# A nanobody against a DUF4435 domain-containing protein

A proline set within a helix marks this site on a DUF4435 domain-containing protein from Eubacteriales. Around it lie small helical residues and loops bearing threonines and glutamates.

Target sequence: MDSIRENRTKEDVVDEVRMMFSADIKGKLSIVLVEGSDDIRFMKIVMEENVACIESPYGKHGLEDLMNTDDPVIQRKEVIAVRDKDYMDLTQLPDRFFVYDGCCLETMILKDLEISESFHRENYKGTATKESYILGAMSQLAPYSILRRINEQENGEIAFQKCKFGHLIDGETLKIEDLFDKVGQADKLQTCVEEAKSIVEENELWNITNGHDLCTYLGTVSNLGKNRLGEEGVRNILFGMYRKNDFKKTKLYDTLLQYQTRNGLKFVSE

Starting nanobody: QVQLVESGGGLVQAEGSLRLSCLVSGDISNIIYMGWYRQAPGKQREFVARINQFGGTKYADSVRGRFTISKDNSKKTLYLQMGSLQPEDTAVYYCRLLDRGSYWGQGTQVTVSS

The two are predicted to dock like this:
Amino acid sequence: MDSIRENRTKEDVVDEVRMMFSADIKGKLSIVLVEGSDDIRFMKIVMEENVACIESPYGKHGLEDLMNTDDPVIQRKEVIAVRDKDYMDLTQLPDRFFVYDGCCLETMILKDLEISESFHRENYKGTATKESYILGAMSQLAPYSILRRINEQENGEIAFQKCKFGHLIDGETLKIEDLFDKVGQADKLQTCVEEAKSIVEENELWNITNGHDLCTYLGTVSNLGKNRLGEEGVRNILFGMYRKNDFKKTKLYDTLLQYQTRNGLKFVSE
Amino acid sequence: QVQLVESGGGLVQAEGSLRLSCLVSGDISNIIYMGWYRQAPGKQREFVARINQFGGTKYADSVRGRFTISKDNSKKTLYLQMGSLQPEDTAVYYCRLLDRGSYWGQGTQVTVSS
Repeated sequence: MDSIRENRTKEDVVDEVRMMFSADIKGKLSIVLVEGSDDIRFMKIVMEENVACIESPYGKHGLEDLMNTDDPVIQRKEVIAVRDKDYMDLTQLPDRFFVYDGCCLETMILKDLEISESFHRENYKGTATKESYILGAMSQLAPYSILRRINEQENGEIAFQKCKFGHLIDGETLKIEDLFDKVGQADKLQTCVEEAKSIVEENELWNITNGHDLCTYLGTVSNLGKNRLGEEGVRNILFGMYRKNDFKKTKLYDTLLQYQTRNGLKFVSE
Repeated sequence: QVQLVESGGGLVQAEGSLRLSCLVSGDISNIIYMGWYRQAPGKQREFVARINQFGGTKYADSVRGRFTISKDNSKKTLYLQMGSLQPEDTAVYYCRLLDRGSYWGQGTQVTVSS
């Protein structure tokens, strides 16, 4: 007997969705497809009980491929995708796709003032105020955020997820030259710094800063000395703080509420 | 302690020019933005111009093309070159630094006579 070896395929997810709808005798099921397990953890906080959240294979490209599957079960109105915006032009956002506010999930959560101020009070050990510490982190990261945007736009292969850069933060100062050298892109630093001039609005920083980078920075400056937080530790704290009522303040919530009302569906509570 | 001291204000005739300076002193790291705000009598304080740590600038629409913000990092000084001044530019002008916190100067009066 041959076993399925732990890798999920697009067809495995389609079959799972089909089985769920087949079992949905009362017709109340809604499904949210997401890129990863952190998204599933988040959806359990903010979605109604009738919503099943399923991880796509292979990240955001797998999610796009899955949602484009020519199968009636995937093309139902009850099946939607929620993903990071990243650097996408939202005028190109396909039907039934929804994006977190800002660049990604973590930036949406941290943009909530009650959340960011609570994180500052309980975990931040640096010298910046509760009003400025995230803006400071995002400002220092801005050339690296631009490098990520260029890489995505050019379909590049820079391995950002392999880059652990916490040791490049001295006190609260990011050694940006060393970071570019670590990812093998020292020759692009000046270009990215020049483009960072165009980031003159604070909201633009929220729209370009990658959540993993922000969490890495915040974890490094949190609990300095003992019990340093990693990226995962920061994320765990943020999910522990976040509530349904916080979600109701987001643009994502508003767009989901509009979609469910228009289609007679249930994803979020009113 | 971080201190901001504005200078260069005064009385000037319409269509005239002034250059404001803001000297920054104290323990400074990781500057996010520096900028100028103004408050006319009986009005709310309003944004005038901002420069980010990379040299990028933003201006309020009412001053675009007439005012130029700049900085000299070696002198720890922020500047606002104001040209083609109009009576509507009359206000107290405040320097702001966003660093590890938000810091304000005490302001300098600019009065534009017709």

All structures and outcomes here are inferred from computational predictions, not measured. Numbering runs sequentially along each chain, without an antibody scheme. Each mutant is compared with its parent, the best design so far, and mutations always refer to the binder.

## The three binding loops

I28V+F54Y+R100N leaves the nanobody a weaker predicted binder. Position 28 has no stable contact either way. In CDR2, Phe54 lies against the target's Ala142, Pro143, Ala196 and Lys197; tyrosine trades Ala142 for Val193 and hydrogen-bonds to the Ser139 backbone. In CDR3, Asn100 loses arginine's backbone bond to the target's Ser132 but bonds to Thr127 and Glu172. No single mutation can be blamed.

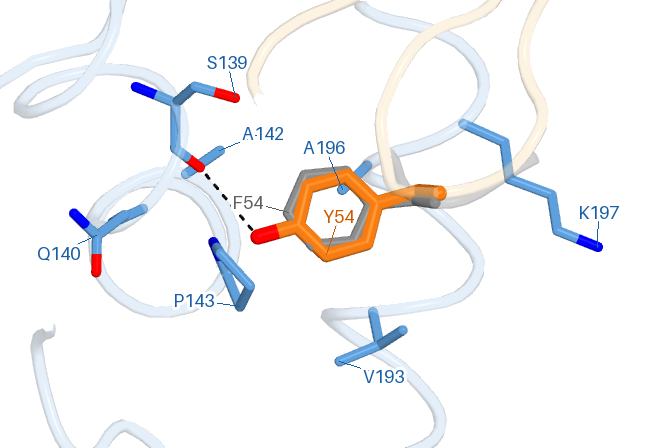
F54Y near the target's Ser139, Pro143 and Ala196, with the old side chain gray, the new one orange and target residues blue. Each close-up shows one of several predicted models, with close polar atoms joined by dashes; the description keeps to bonds found in a majority of the models.

With I32S+R100M, the modelled hold on the target loosens sharply, and no reliable pose emerges. In the parent, CDR1's Ile32 rests on the target's Leu135, Gly136 and Ser139, while Arg100 lies along Thr127 and Ala128. Small, polar serine may cover that helical surface poorly, though methionine could also contribute.

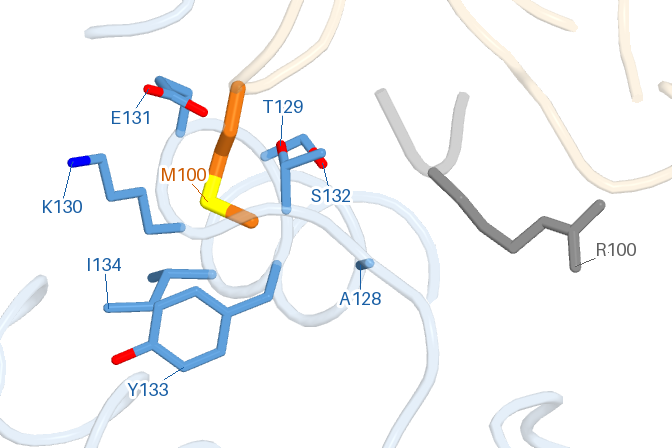
R100M, overlaid on the parent's pose, near the target's Ala128, Thr129 and Ser132.

For R50S+G101S, predicted binding falls steeply, and the binder cannot be placed with confidence. Serine cannot reproduce Arg50's salt bridge to the target's Glu201 and is probably too short for its bond to the Val200 backbone. The other serine adds a side chain where Gly101 skims the target's Thr129 and Ser132. Either could matter.

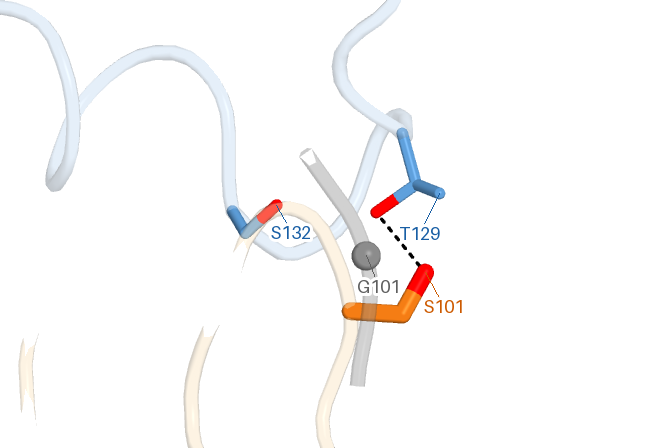
G101S beside the target's Thr129 and Ser132.

Against the parent, Y33H+F54L+L98Q is predicted to bind far more weakly, again without a dependable pose. It replaces Tyr33, which leans on the target's Glu202, the Phe54 ring against Pro143, and Leu98, which grazes Leu135. The combined loss of nonpolar surface is a plausible cause.

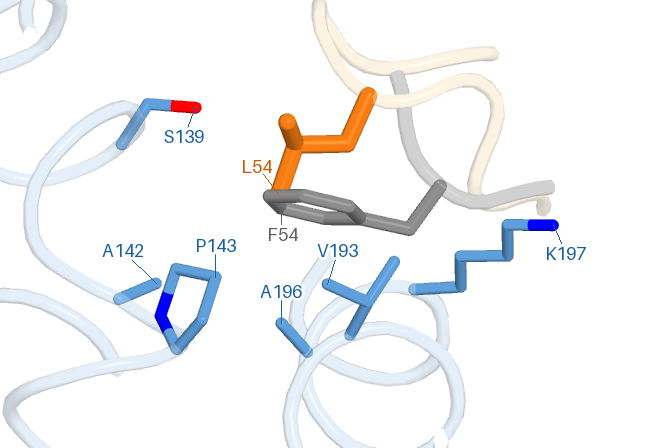
F54L among the target's Ala142, Pro143, Ala196 and Lys197.

## CDR2 and the surface from Ser139 to Glu201

R50M brings a predicted gain in complex formation. The binder gives up its salt bridge from position 50 to the target's Glu201 and its bond to the Val200 backbone, and methionine only brushes Val200. Contacts alone do not explain this. Perhaps a long, neutral side chain is cheaper to shield from water than arginine. This mutant becomes the parent.

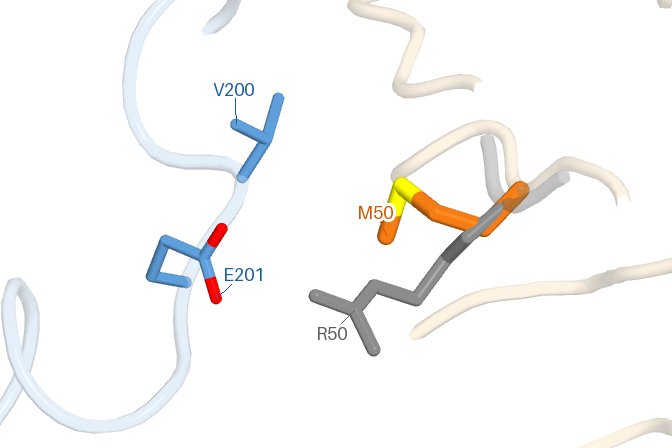
R50M beside the target's Val200 and Glu201.

In the modelled complex, Q53R+F54Y+R100N binds more favorably than the parent. Arg53 settles against the target's Ser139, which glutamine hardly reached. Tyr54 keeps the ring's contacts with Pro143, Ala196 and Lys197 and adds hydrogen bonds to the backbone of Ser139 and Gln140. Asn100 loses Thr127 but retains Ala128 and the backbone bonds to Thr129 and Ser132.

Two of these mutations also appeared in the first mutant, so their value may depend on the accompanying residues. All three carry forward.

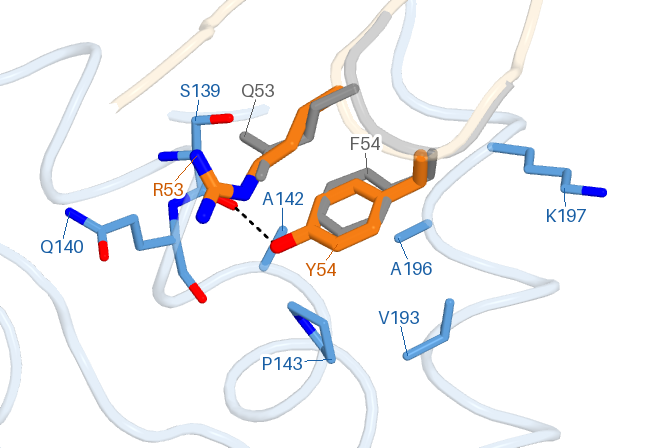
F54Y and Q53R near the target's Ser139, Gln140 and Pro143.

The reversion Y54F yields a weaker predicted binder. Phenylalanine still packs on the target's Pro143, Ala196 and Lys197 and regains Ala142, but the bonds to Ser139 and Gln140 disappear. This isolates the hydroxyl, which appears to help by anchoring the ring to the helix backbone.

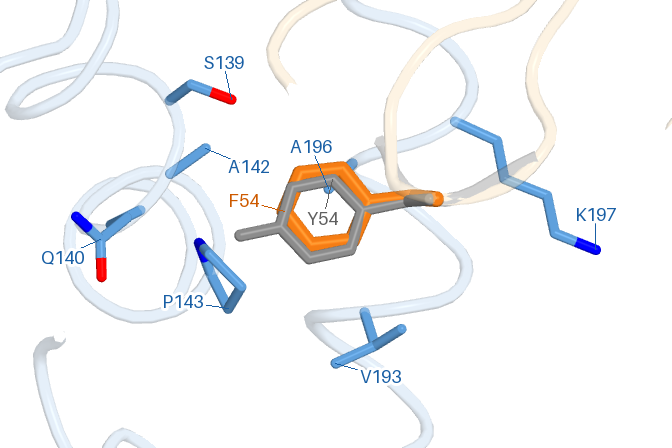
Y54F near the target's Ser139, Gln140, Ala142 and Pro143.

With Y54Q+G101V, the expected hold slackens greatly and the pose is uncertain. Glutamine can hydrogen-bond but lacks tyrosine's flat face for the target's Pro143. Branched valine may also crowd Thr129 and Ser132 on the target. The two effects cannot be separated.

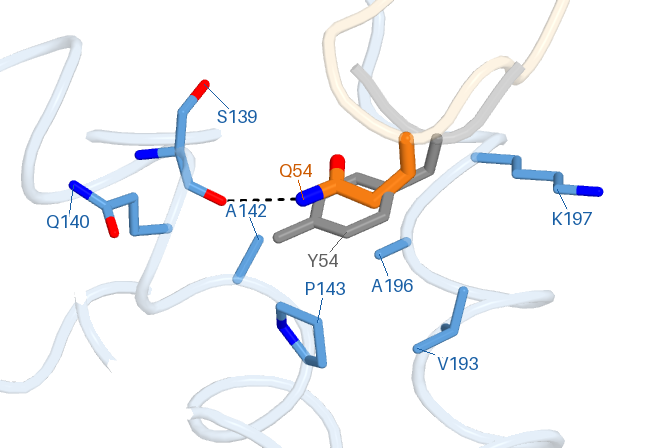
Y54Q among the target's Ser139, Pro143, Ala196 and Lys197.

## CDR3 and CDR1 along Thr127 to Gln140

For N100L, predicted binding moves downward. Leucine keeps asparagine's packing on the target's Ala128 and its backbone bonds to Thr129 and Ser132. Elsewhere, the binder's Asp99 gains a backbone bond to Ser132, while its Asn30 stops packing on Gln140. The local contacts offer no explanation, though a subtle change in seating might.

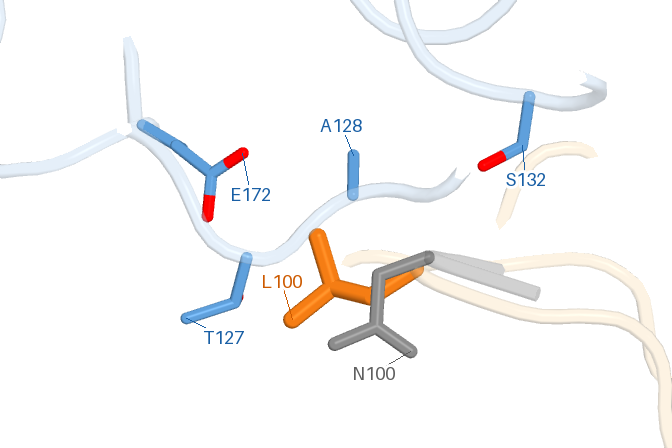
N100L near the target's Thr127, Ala128, Ser132 and Glu172.

R53N+N100D is predicted to bind much more weakly than the parent, with no trustworthy pose. It shortens the side chain resting on the target's Ser139 and puts a carboxylate where Asn100 meets Ala128. Both mutations make the binder more negative, which may be unwelcome near the target's glutamates.

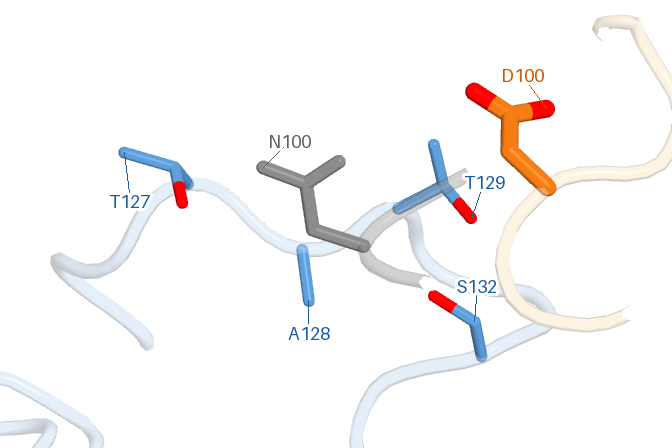
N100D, superposed on the parent's pose, near the target's Thr127, Ala128, Thr129 and Ser132.

S29A+N30D+D99P causes a large predicted loss, and the pose shifts. Ala29 grazes the target's Thr127 and Glu172 instead of Thr173, and Asp30 loses asparagine's bond and packing with Gln140. Pro99 packs on Glu131, Ser132 and Leu135, which aspartate scarcely did.

The binder's Tyr33 and Arg53 gain contacts, but Lys58 stops packing on the target's Glu201, and Asn100 leaves Ala128 and Thr129. The new contacts apparently fail to compensate for those displaced.

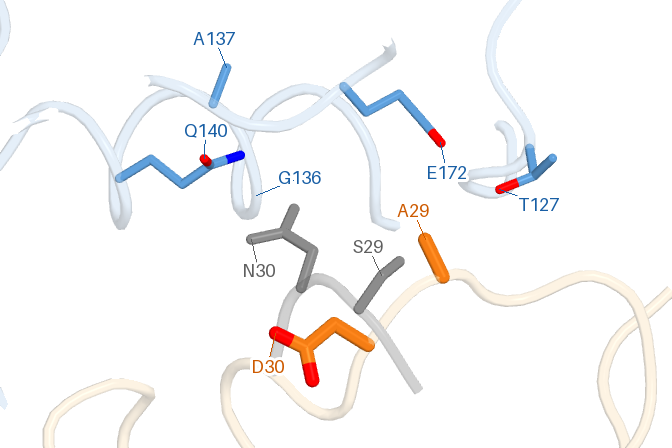
N30D and S29A near the target's Thr127, Gln140 and Glu172.

## The CDR2 turn and CDR3's margins

I31L+Y54F+G56D binds far less favorably than the parent in the prediction, and no convincing pose forms. Ile31 only skirts the target's Ser139, while Gly56 lies near Lys197 and Val200. The drop exceeds that of Y54F alone, implicating at least one other mutation. Aspartate may strain or crowd the turn.

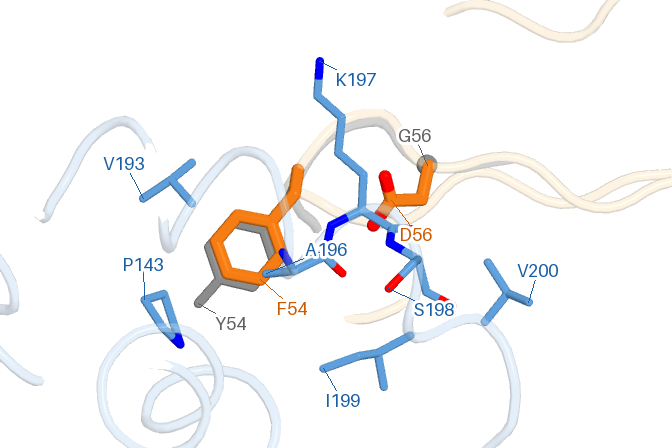
Y54F and G56D, laid over the parent's pose, near the target's Pro143, Lys197 and Val200.

Y54F+G101A makes a much weaker predicted binder. Position 54 again loses its bonds to the target's Ser139 and Gln140, while Ala101 skims Thr129 and Ser132 as glycine did. The binder's Arg53 gains a bond to Ser139, but Asn30 loses its packing on Gln140. Since Y54F alone costs less, even a methyl at 101 seems unwelcome, perhaps because the loop needs glycine's flexibility.

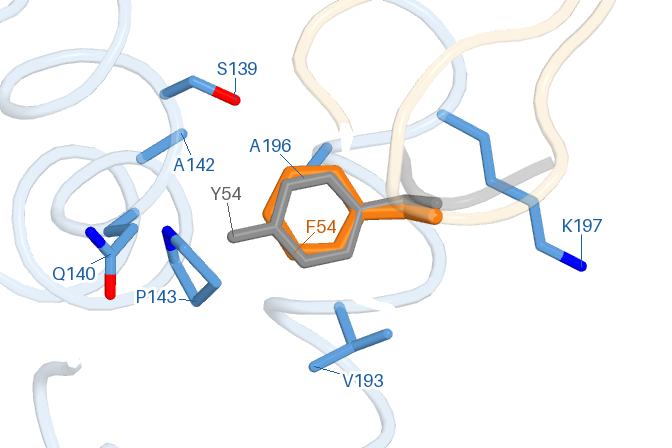
Y54F beside the target's Ser139, Pro143 and Ala196.

With G55P, the modelled hold loosens drastically and the binder's placement becomes unreliable. Gly55 makes only glancing contact with the target's Lys197, so the cause is probably conformational. Proline restricts the backbone and may distort the turn that presents Tyr54.

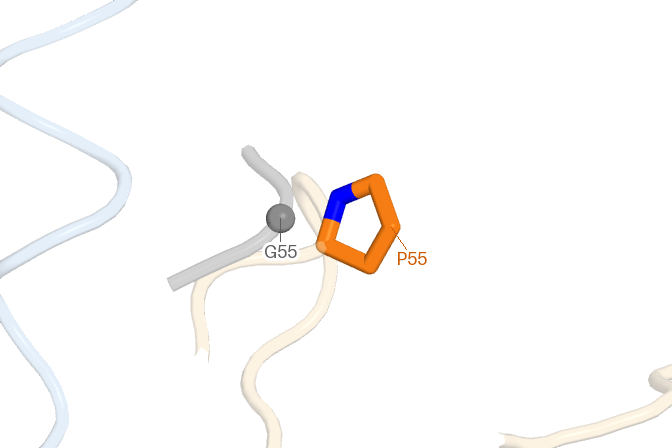
G55P, with no target residue near enough to draw.

For N100S, the predicted direction is downward. Serine preserves the contacts with the target's Ala128, Thr129 and Ser132. The binder's Arg53 and Asp99 gain bonds to Ser139 and Ser132 respectively, but Asn30 again stops packing on Gln140. Asparagine thus outperforms both a small polar and a nonpolar replacement, for reasons its own contacts do not reveal.

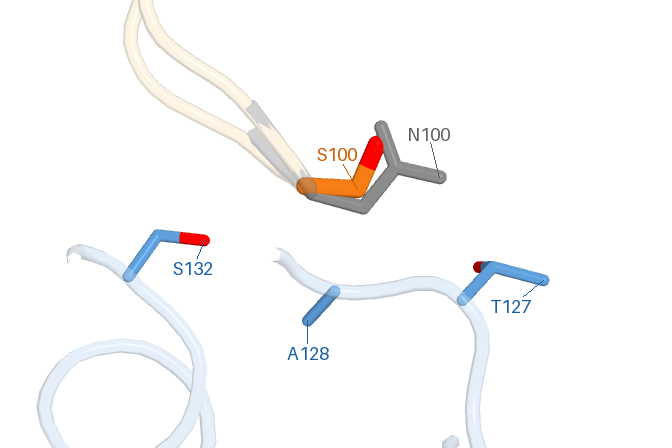
N100S near the target's Thr127, Ala128 and Ser132.

Compared with the parent, D99S+S102D is predicted to bind more tightly. Ser99 makes a backbone bond to the target's Ser132, which Asp99 only brushed, and position 102 has no lasting contact before or after. That bond also appears in the weaker N100L and N100S mutants, so it is an incomplete explanation. Moving the negative charge away from the interface may help. Both mutations are kept.

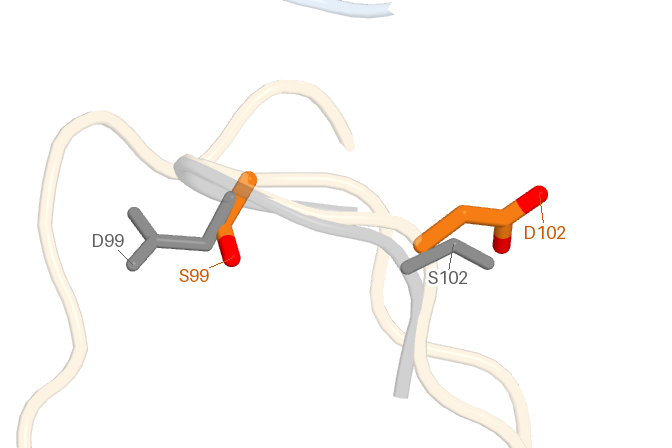
D99S and S102D, with no target residue close enough to show.

## What the target wants

The best design carries R50M+Q53R+F54Y+D99S+R100N+S102D. It is predicted to bind far better than the start, with a confidently modelled interface.

Final nanobody: QVQLVESGGGLVQAEGSLRLSCLVSGDISNIIYMGWYRQAPGKQREFVAMINRYGGTKYADSVRGRFTISKDNSKKTLYLQMGSLQPEDTAVYYCRLLSNGDYWGQGTQVTVSS

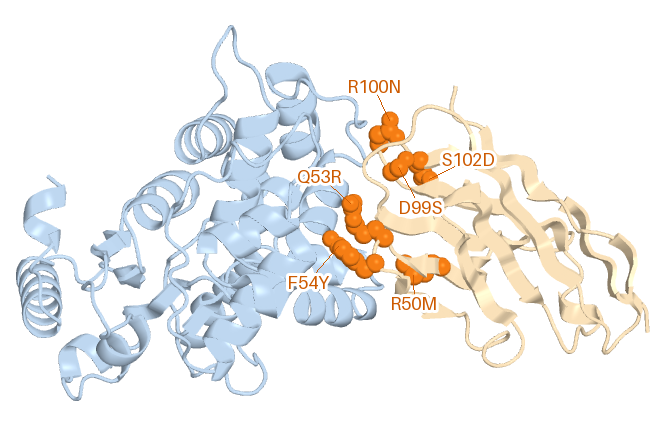
The final complex, with the target pale blue, the binder pale orange and side chains that differ from the start as orange spheres.

The predictions favor tyrosine at binder position 54, its ring against the target's Pro143 and Ala196 and its hydroxyl reaching the Ser139 and Gln140 backbone. They prefer methionine to arginine at 50, beside Val200, and asparagine to leucine or serine at 100, where the binder's backbone bonds to Thr129 and Ser132. Arg53, Ser99 and Asp102 are supported only in combination with other mutations.

The favored interface also retains nonpolar Ile32 on the target's Leu135 and Gly136, Asn30 bonded to Gln140, Asn52 bonded to the backbone of Ala196, Lys197 and Ile199, and Lys58 paired with Glu201. None of these is tested alone.

The predictions argue against proline at 55, side chains at 101 and loss of the ring or hydroxyl at 54. More tentatively, they discourage aspartate at 30, 56 or 100 and proline at 99.